The target is bacterial undecaprenyl-phosphate 4-deoxy-4-formamido-L-arabinose transferase.

Target sequence: MAKIRGKTGFLTTLYSINHFISTFASVQKLSIIIPVFNEQATIYDVLVKVNDVELVQGIQKEIIVVNDKSSDESAKEVERYLNEFPSNNVQFINHEVNKGKGGALHTGIKNATGEYTIIQDADLELDPNEYNIIIAPVLDQSADVVYGSRFLNQKMQGSKMGKAANAFLTNLSNVVFGTNITDMETCYKLVPTPIFQSLNLVEQRFGFEPEITAKLAKLKHLKWQEVPITYIPRTNEEGKKIGWKDGFRAIYCILKYGWFTSKKSSVNRGLGEYQTTK

Starting minibinder sequence: MSFAAFLRDPYRGERTREELRRALREVLEREPGVRRQVSYYASALAEFGIPDDDGDPEYRAFIERFRDAVL

The two are predicted to dock like this:
């Protein structure tokens, strides 16, 4: 390959054209992972909203709903959606036991077939219409990984205590991981599907967010961007957000996966040979 | 060195502890509320006790080291 680069005009030109063409058509399908646990009130509406999004450039959607052994009517609400819209591309996977949000995401990521994967929580706090803003840096090749940040614009949303907690965890993660992001805890993480599938993800609960960010950060060649997203916190139950117990787990996971976990143990063999857009 | 090994013998992890101390200083410079956050976790631990470790001995060791450092 080095022998071909810049050596012969015809072969160099052909490889450059193929790379350029591949870049413009690199994303044909977006996989959208929706972990579900006791979200009977919102999951139907989330599915309607996600499916109604029209992605730019004719990009197709693959929706993967993972029901993590809900004890409420969540599964019935998903079945109601599927019965009303049988032609939509929605895969419904039911866990036999509760494995946590991280466990549900592991299942969804494993089954993803699109070129890129994004996580969508089964609530109405984030707006799927913003997928087009989130995917734009990938389509113009300025980024390989895109996070939607709730904190990039100056609009104040959420409790002051919750924002301070997120800022603390994100800043700690930046120091430990060598990243420069504003919202490590966001669910809107857009990642190349092969990379997502190659991460050795083990955290089943709240520790998933720091784990994925830590392990992505081990791949030093990846280009990161954040885009601003709209965030509408849950109503009266906003005070039941991330508790101090989850914060302890998050700090532990930042330290463990950032400093005490090697790249080799973080990423499956062969990922170092994976080529992403540059 | 594994995190479990570091947590069992903090003197053996002097370089890692130095790096953690430097990281904490950097966070203090970037985030004005860090002291309030540390106090929040210390107060919660004192009031409610050690949280559920989900059968994870390494995580429990981390919690106990944090408790010993702030109490």
């Amino acid at each position: 390959m080095a022998k071909i680069r810049g050596k012969t005009g015809f072969l160099t030109t052909l490889y450059s054209i193929n790379h350029f063409i591949s870049t413009f058509a690199s994303v044909q399908k977006l996989s959208i992972i929706i972990p579900v646990f006791n979200e009977q009130a919102t999951i139907y509406d989330v599915l309607v909203k996600v499916n109604d999004v029209e992605l730019v450039q004719g990009i197709q959607k693959e929706i993967i709903v993972v029901n993590d052994k809900s004890s409420d009517e969540s599964a019935k609400e998903v079945e109601r959606y599927l019965n009303e819209f049988p032609s939509n591309n929605v895969q419904f996977i039911n866990h036999e036991v509760n494995k946590g949000k991280g466990g549900a995401l592991h299942t969804g990521i494993k089954n993803a077939t699109g070129e890129y994967t994004i996580i969508q929580d089964a609530d109405l706090e984030l707006d799927p219409n913003e997928y087009n803003i989130i995917i734009a840096p990938v389509l113009d090749q300025s980024a390989d990984v895109v996070y939607g940040s709730r904190f990039l614009n100056q609009k104040m949303q959420g409790s002051k205590m919750g924002k301070a907690a997120n800022a603390f965890l994100t800043n700690l993660s930046n120091v430990v991981f060598g990243t420069n992001i504003t919202d490590m805890e966001t669910c809107y993480k857009l990642v190349p599907t092969p990379i997502f599938q190659s991460l050795n993800l083990v955290e089943q609960r709240f520790g998933f967010e720091p784990e994925i960010t830590a392990k992505l950060a081990k791949l030093k060649h990846l280009k990161w961007q954040e885009v601003p997203i709209t965030y509408i916190p849950r109503t009266n139950e906003e005070g039941k957000k991330i508790g101090w117990k989850d914060g302890f787990r998050a700090i532990y996971c930042i330290l463990k996966y950032g400093w005490f976990t090697s790249k080799k143990s973080s990423v499956n063999r062969g990922l170092g040979e994976y080529q992403t857009t540059k | 060195m594994s995190f479990a090994a570091f947590l069992r013998d903090p003197y053996r992890g002097e370089r890692t502890r130095e790096e953690l101390r430097r990281a904490l200083r950097e966070v203090l410079e970037r985030e004005p509320g860090v002291r309030r956050q540390v106090s929040y976790y210390a107060s919660a631990l004192a009031e409610f006790g050690i949280p559920d470790d989900d059968g994870d001995p390494e995580y429990r060791a981390f919690i106990e080291r944090f408790r010993d450092a702030v109490l």

All structures and binding outcomes described here are computational predictions, and none has been measured.

## Design 1: Phe6→Trp

Phe6, in the binder's first helix, rests against target Phe260. With Phe6→Trp, predicted affinity is essentially unchanged, and the starting design remains the baseline. Tryptophan meets the same phenylalanine and finds no further partner, so the larger ring appears to offer little.

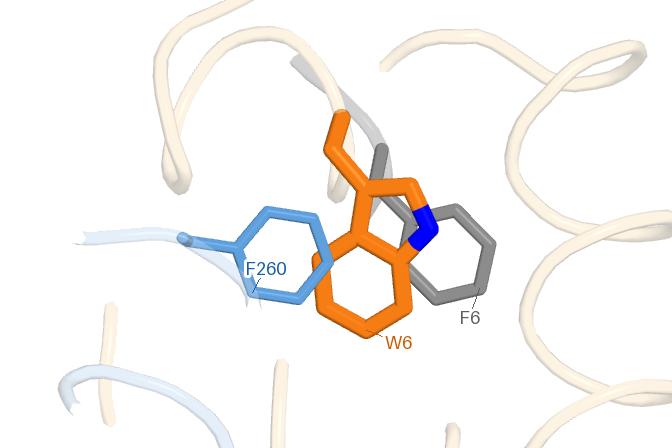
Phe6→Trp beside target Phe260, with the old side chain in gray, the new one in orange and the target residue in blue. Throughout, dashed lines are the polar contacts of just the one model drawn; the discussion ignores those that don't recur across predictions.

## Design 2: Ala44→Pro and Tyr59→Lys

Ala44→Pro alters a helix 3 residue that touches target Trp244. Tyr59→Lys replaces a helix 4 ring that lies against target Phe248, Arg249 and Tyr252 and hydrogen-bonds to the Arg249 backbone. The design ranks far worse and is discarded. It cannot be placed reliably on the target, so its contacts are unknown. Proline may strain the helix, and lysine may be repelled by Arg249, but this pair does not separate the effects.

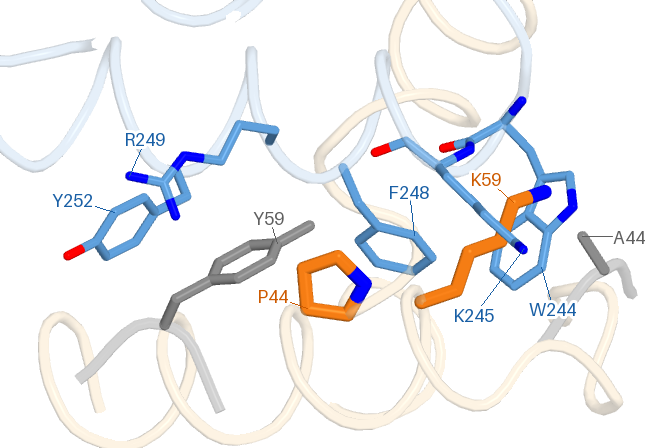
Ala44→Pro and Tyr59→Lys, superimposed on the earlier pose, with target Trp244, Phe248, Arg249 and Tyr252.

## Design 3: Leu45→Gln

Leu45 in binder helix 3 makes a hydrophobic contact with target Phe248. Leu45→Gln is expected to reduce affinity and is not kept. Glutamine still reaches Phe248, but its polar amide is probably a poorer partner for the ring and costly to withdraw from water.

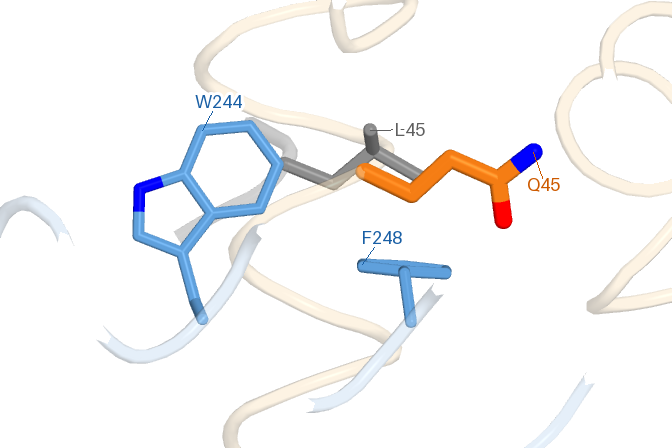
Leu45→Gln with target Trp244 and Phe248.

## Design 4: Ala44→Pro

Here Ala44→Pro is made alone, at the alanine facing target Trp244. The design ranks worse, and the baseline stands. Proline retains the Trp244 contact, so the cost plausibly lies in the backbone, where it cannot donate a helical hydrogen bond. The loss is smaller than in design 2, suggesting that Lys59 added to the damage there.

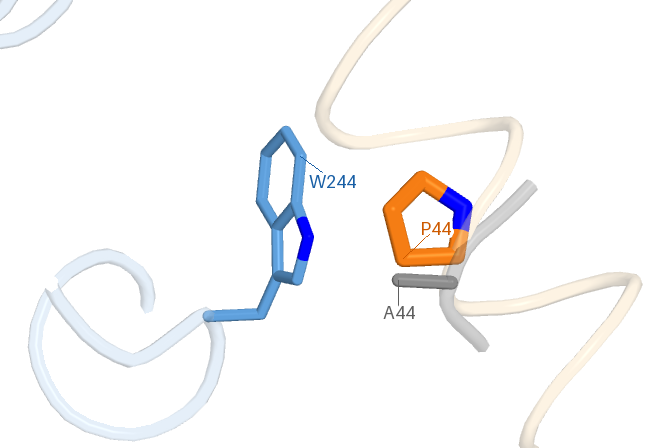
Ala44→Pro next to target Trp244.

## Design 5: Tyr41→Trp and Glu58→Lys

Tyr41→Trp enlarges a helix 3 ring set among target Trp244, Gly247, Phe248 and Ile251. Glu58→Lys reverses the charge of a helix 4 residue that hydrogen-bonds to target Tyr252 and forms a salt bridge with Lys256. Predicted affinity is higher, and both mutations enter the baseline.

Trp41 keeps the tyrosine's partners, adds target Ala165, Phe168, Leu169 and Ile242, and hydrogen-bonds to the Ile242 backbone. Lys58 loses both polar interactions and only grazes Tyr252. The broader reach of the indole is the likelier source of the gain, although this design alone cannot establish that.

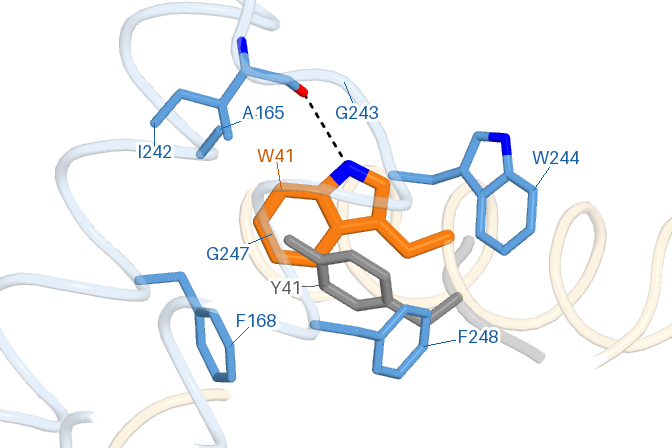
Tyr41→Trp among target residues including Ala165, Phe168, Ile242, Trp244 and Phe248.

## Design 6: Val38→Ala

Val38→Ala trims a helix 3 side chain that sits against target Phe168 in the baseline. By the model, this design is far less likely to bind, so valine stays. Alanine scarcely reaches the ring, and binder Ala23 and Leu24 lose contact with target Val175 and Leu172, respectively. The branched valine seems to fill space that supports the surrounding hydrophobic packing.

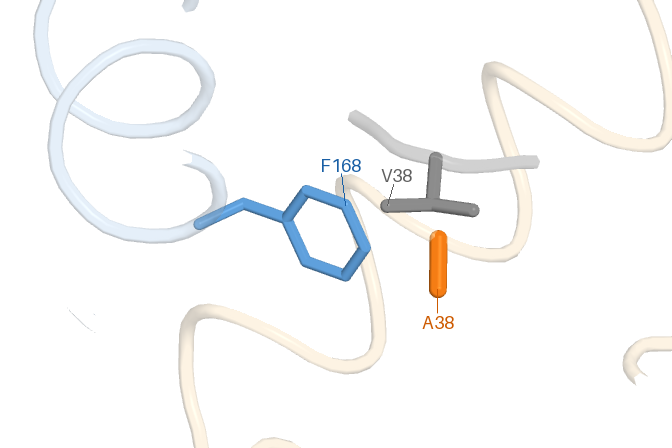
Val38→Ala beside target Phe168.

## Design 7: Leu20→Asp and Asp56→Glu

Leu20→Asp puts a charge in helix 2, where leucine touches target Leu255 and Trp259. Asp56→Glu lengthens a loop residue that forms a salt bridge with target Arg249 and a hydrogen bond with Tyr252. Together they are predicted to destabilize the complex greatly, and neither is retained. No dependable binding geometry emerges. A carboxylate among hydrophobic groups is the more obvious liability, but the longer acid could also upset the loop's polar contacts.

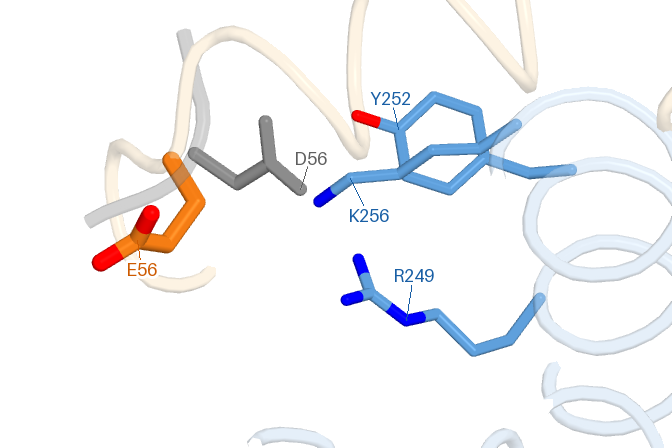
Asp56→Glu, overlaid on the earlier pose, with target Arg249, Tyr252 and Lys256.

## Design 8: Lys58→Glu

Lys58→Glu restores the original residue where the binder's lysine only brushes target Tyr252. The design ranks better and becomes the baseline. Glu58 recovers its hydrogen bond to Tyr252 and its salt bridge with target Lys256, although binder Asp53 and Asp56 give up contacts with Arg249 and Tyr252, respectively. An acid presumably suits the neighboring Lys256 better than another positive charge does. Only Trp41 now differs from the start, so the net gain to this point belongs to it.

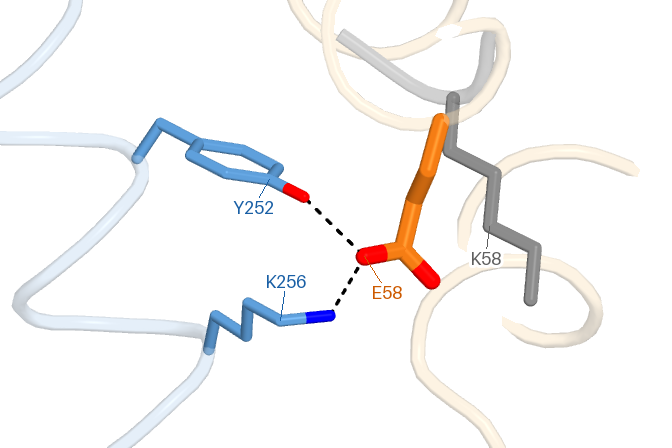
Lys58→Glu with target Tyr252 and Lys256.

## Design 9: Glu31→Gln and Tyr59→Asp

Glu31→Gln neutralizes a loop residue in marginal contact with target Ala167 and Asn171, while Tyr59→Asp removes the ring lying against target Phe248, Arg249 and Tyr252. Predicted affinity is much lower, and the baseline is unchanged. The model finds no convincing arrangement of the complex. Since Glu31 makes so little contact, loss of the tyrosine is the more probable cause, though it is not isolated here.

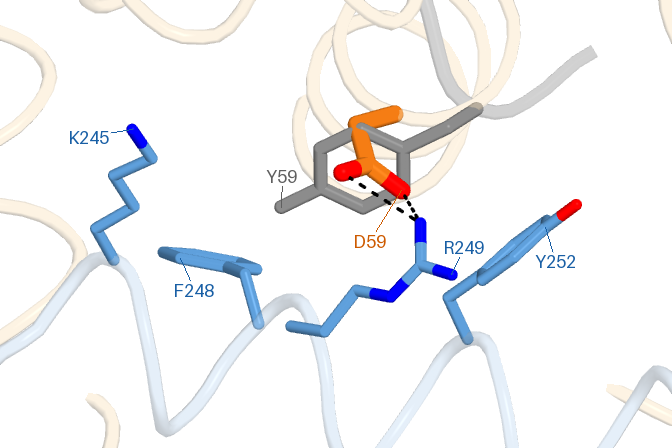
Tyr59→Asp with target Lys245, Phe248, Arg249 and Tyr252.

## Design 10: Met1→Val and Ala23→Gln

Met1→Val changes the binder's first residue, which lightly touches target Phe260, and Ala23→Gln enlarges a helix 2 residue adjoining target Val175. The pair ranks far worse and is dropped. Val1 remains peripheral, whereas Gln23 leaves Val175 and hydrogen-bonds to target Trp259. Binder Leu24 also separates from target Phe168 and Leu172. The glutamine may displace helix 2 at the expense of hydrophobic packing, but a contribution from Val1 cannot be excluded.

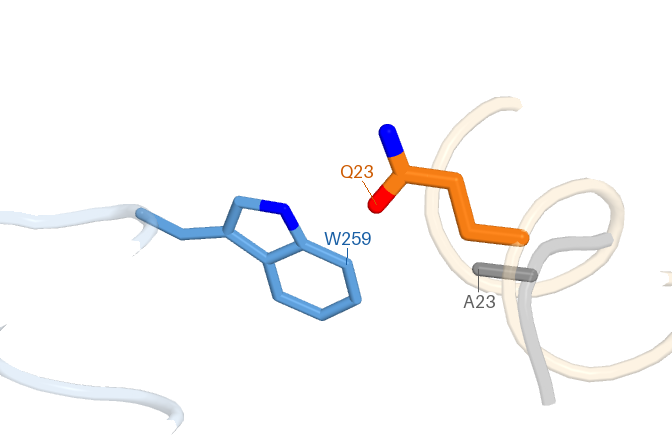
Ala23→Gln near target Trp259, with the old binder superimposed on the new pose.

## Design 11: Leu24→Met and Ala42→Lys

Leu24→Met replaces the helix 2 partner of target Phe168 and Leu172, and Ala42→Lys adds a charge in helix 3 at the fringe of target Phe248. The combination is expected to reduce affinity and is set aside. Both new residues keep their predecessors' contacts, but binder Tyr59 loses its hydrogen bond to the target backbone and binder Phe66 leaves Phe248. These indirect losses may explain the decline, and either mutation could cause them.

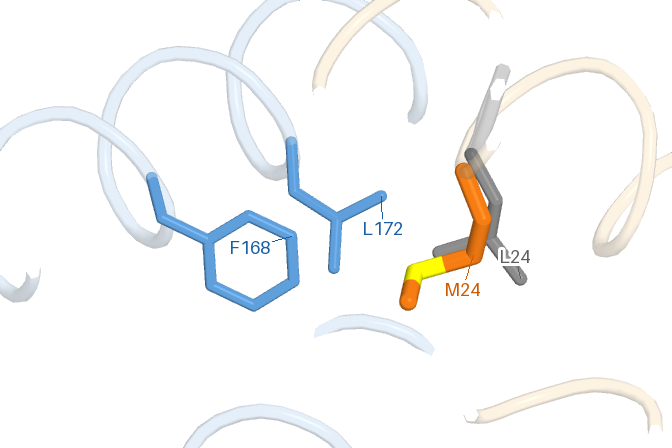
Leu24→Met with target Phe168 and Leu172.

## Design 12: Val34→Leu

Val34→Leu extends a helix 3 side chain that contacts target Phe168. By the model, binding becomes far less likely, and valine is retained. Leucine reaches target Ala167 and Asn171 as well as Phe168, yet binder Phe3, Thr16 and Leu24 lose their respective contacts with target Leu255, Trp259 and Leu172. The extra bulk may shift the binder's seating. Together with design 6, this suggests that side-chain size matters closely around Phe168.

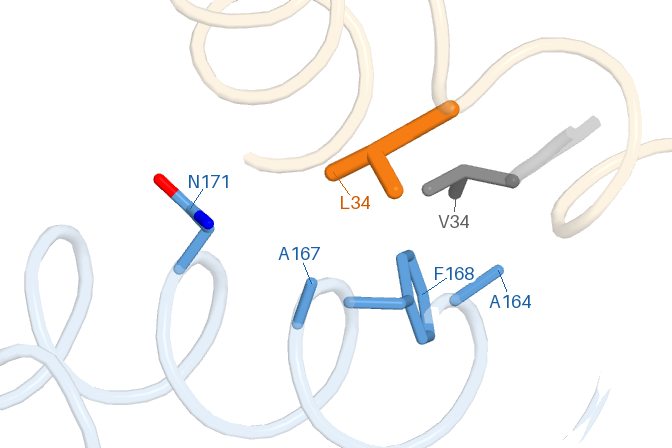
Val34→Leu with target Ala164, Ala167, Phe168 and Asn171.

## Design 13: Tyr59→Ile

Tyr59→Ile substitutes an aliphatic side chain for the ring that spans target Phe248, Arg249 and Tyr252. The mutation is predicted to destabilize the complex severely and is not carried forward. Isoleucine still touches Arg249 and Tyr252 but loses Phe248 and the hydrogen bond to the Arg249 backbone. Hydrophobicity alone therefore seems insufficient. A need for tyrosine's ring and hydroxyl would also fit the designs containing Lys59 and Asp59.

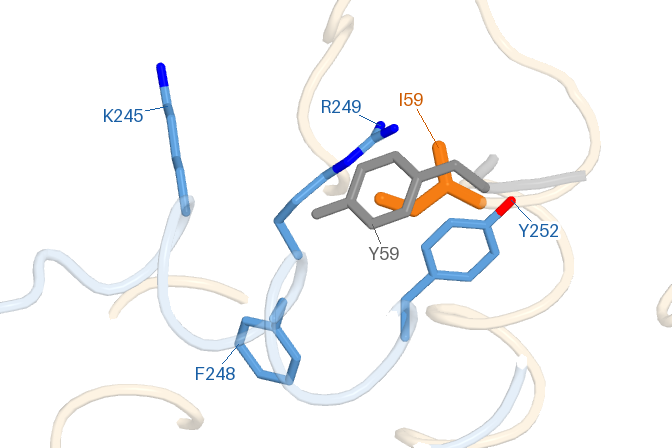
Tyr59→Ile with target Lys245, Phe248, Arg249 and Tyr252.

## Design 14: Pro10→Val and Trp41→Tyr

Pro10→Val changes a helix 1 residue with no consistent target contact. Trp41→Tyr removes the indole that stretches from target Phe168 to Phe248 and hydrogen-bonds to the Ile242 backbone. Predicted affinity is higher, and this design becomes the baseline.

Tyr41 returns to its smaller set of target partners, Trp244, Gly247, Phe248 and Ile251, and Val10 makes no lasting contact. The pose, however, shifts. Binder Phe3 moves from target Tyr252, Leu255 and Lys256 to Phe168, while binder Ala4 gains target Val175 and Leu7 gains Leu172. Removing proline plausibly lets helix 1 form more regularly and lie along this hydrophobic surface.

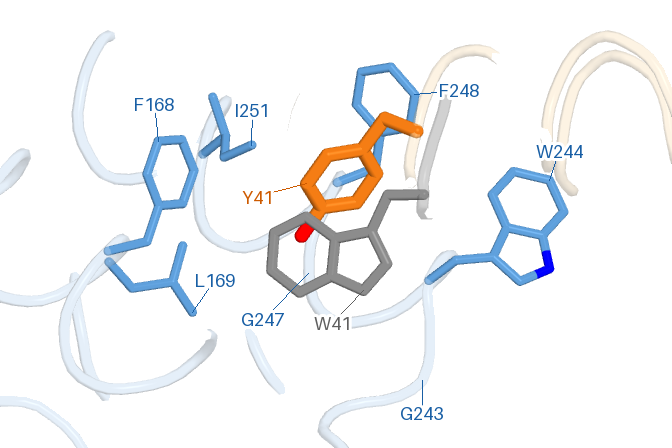
Trp41→Tyr among target residues including Phe168, Trp244, Gly247, Phe248 and Ile251.

## Design 15: Leu7→Ile

In the shifted helix 1, binder Leu7 bridges target Leu172, Ile251 and Leu255. Leu7→Ile ranks about the same, so the baseline keeps leucine. Isoleucine holds only Leu255, but binder Phe3 picks up Leu172, which may compensate.

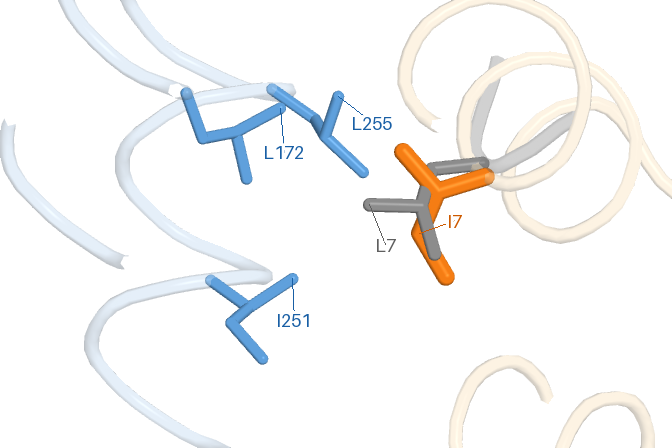
Leu7→Ile with target Leu172, Ile251 and Leu255.

## Design 16: Glu29→Arg and Gln37→Arg

Glu29→Arg reverses a helix 2 charge with no regular partner on the target, and Gln37→Arg alters a helix 3 residue touching target Phe168. Predicted affinity shows no clear change, and neither mutation is adopted. Arg29 stays out of the interface, while Arg37 keeps Phe168 and adds target Ala165. Position 37 probably tolerates a long polar side chain because its tip can remain in water.

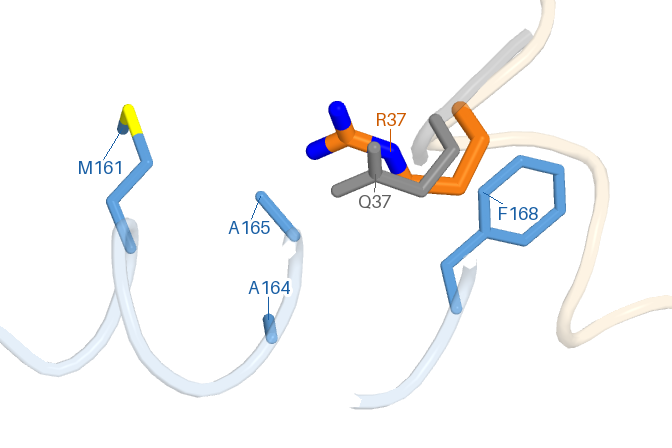
Gln37→Arg with target Met161, Ala164, Ala165 and Phe168.

## The resulting binder and the target's preferences

Design 14 is the best overall, ranking far better than the start, and its interface is predicted with confidence. Because positions 41 and 58 have reverted, Pro10→Val is its only difference from the start and accounts for that predicted gain.

Final sequence: MSFAAFLRDVYRGERTREELRRALREVLEREPGVRRQVSYYASALAEFGIPDDDGDPEYRAFIERFRDAVL

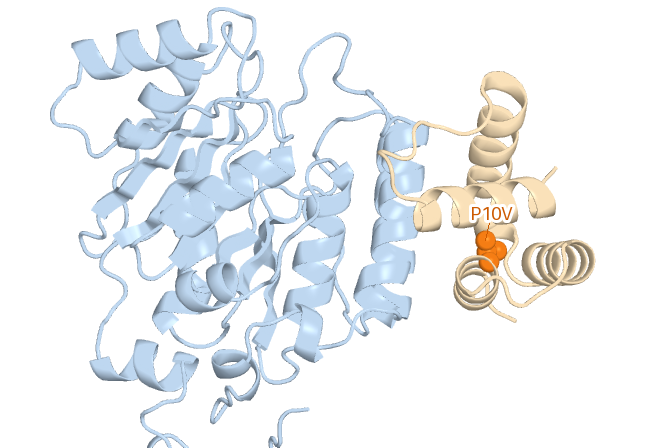
The final complex, with the target in pale blue, the binder in pale orange and Val10, the side chain differing from the start, as orange spheres.

The predictions favor a binder that covers the hydrophobic faces of two helical stretches of the target, around Phe168 to Val175 and Trp244 to Phe260. Helix 1 does best with valine in place of proline at position 10. In that pose, the binder's nonpolar Phe3, Ala4 and Leu7 cover target Phe168, Val175 and Leu172, with isoleucine tolerated at position 7. Binder Arg8, Tyr11 and Arg12 gather around target Phe260, and Tyr11 also reaches Tyr252, Leu255 and Lys256.

In helix 3, the model favors an aromatic residue at position 41, alanine over proline at 44 and leucine over glutamine at 45, all facing target Trp244 or Phe248. Binder Tyr40, Phe48, Pro51, Phe62 and Phe66 extend this hydrophobic surface. Tryptophan at position 41 outranks tyrosine in the earlier pose but is untested alongside Val10. In helix 4, Tyr59 supplies both aromatic packing and a hydrogen bond to the target backbone, and every design replacing it ranks far worse. Acids suit the target's nearby basic residues, with binder Asp56 meeting Arg249 and, in the earlier pose, Glu58 meeting Lys256.

The results from that earlier pose also argue against enlarging binder Val34 or shrinking Val38 beside target Phe168, and against placing polar or charged groups in the hydrophobic contacts. Throughout, the predictions favor well-fitted side chains on uninterrupted helices over simply adding contacts.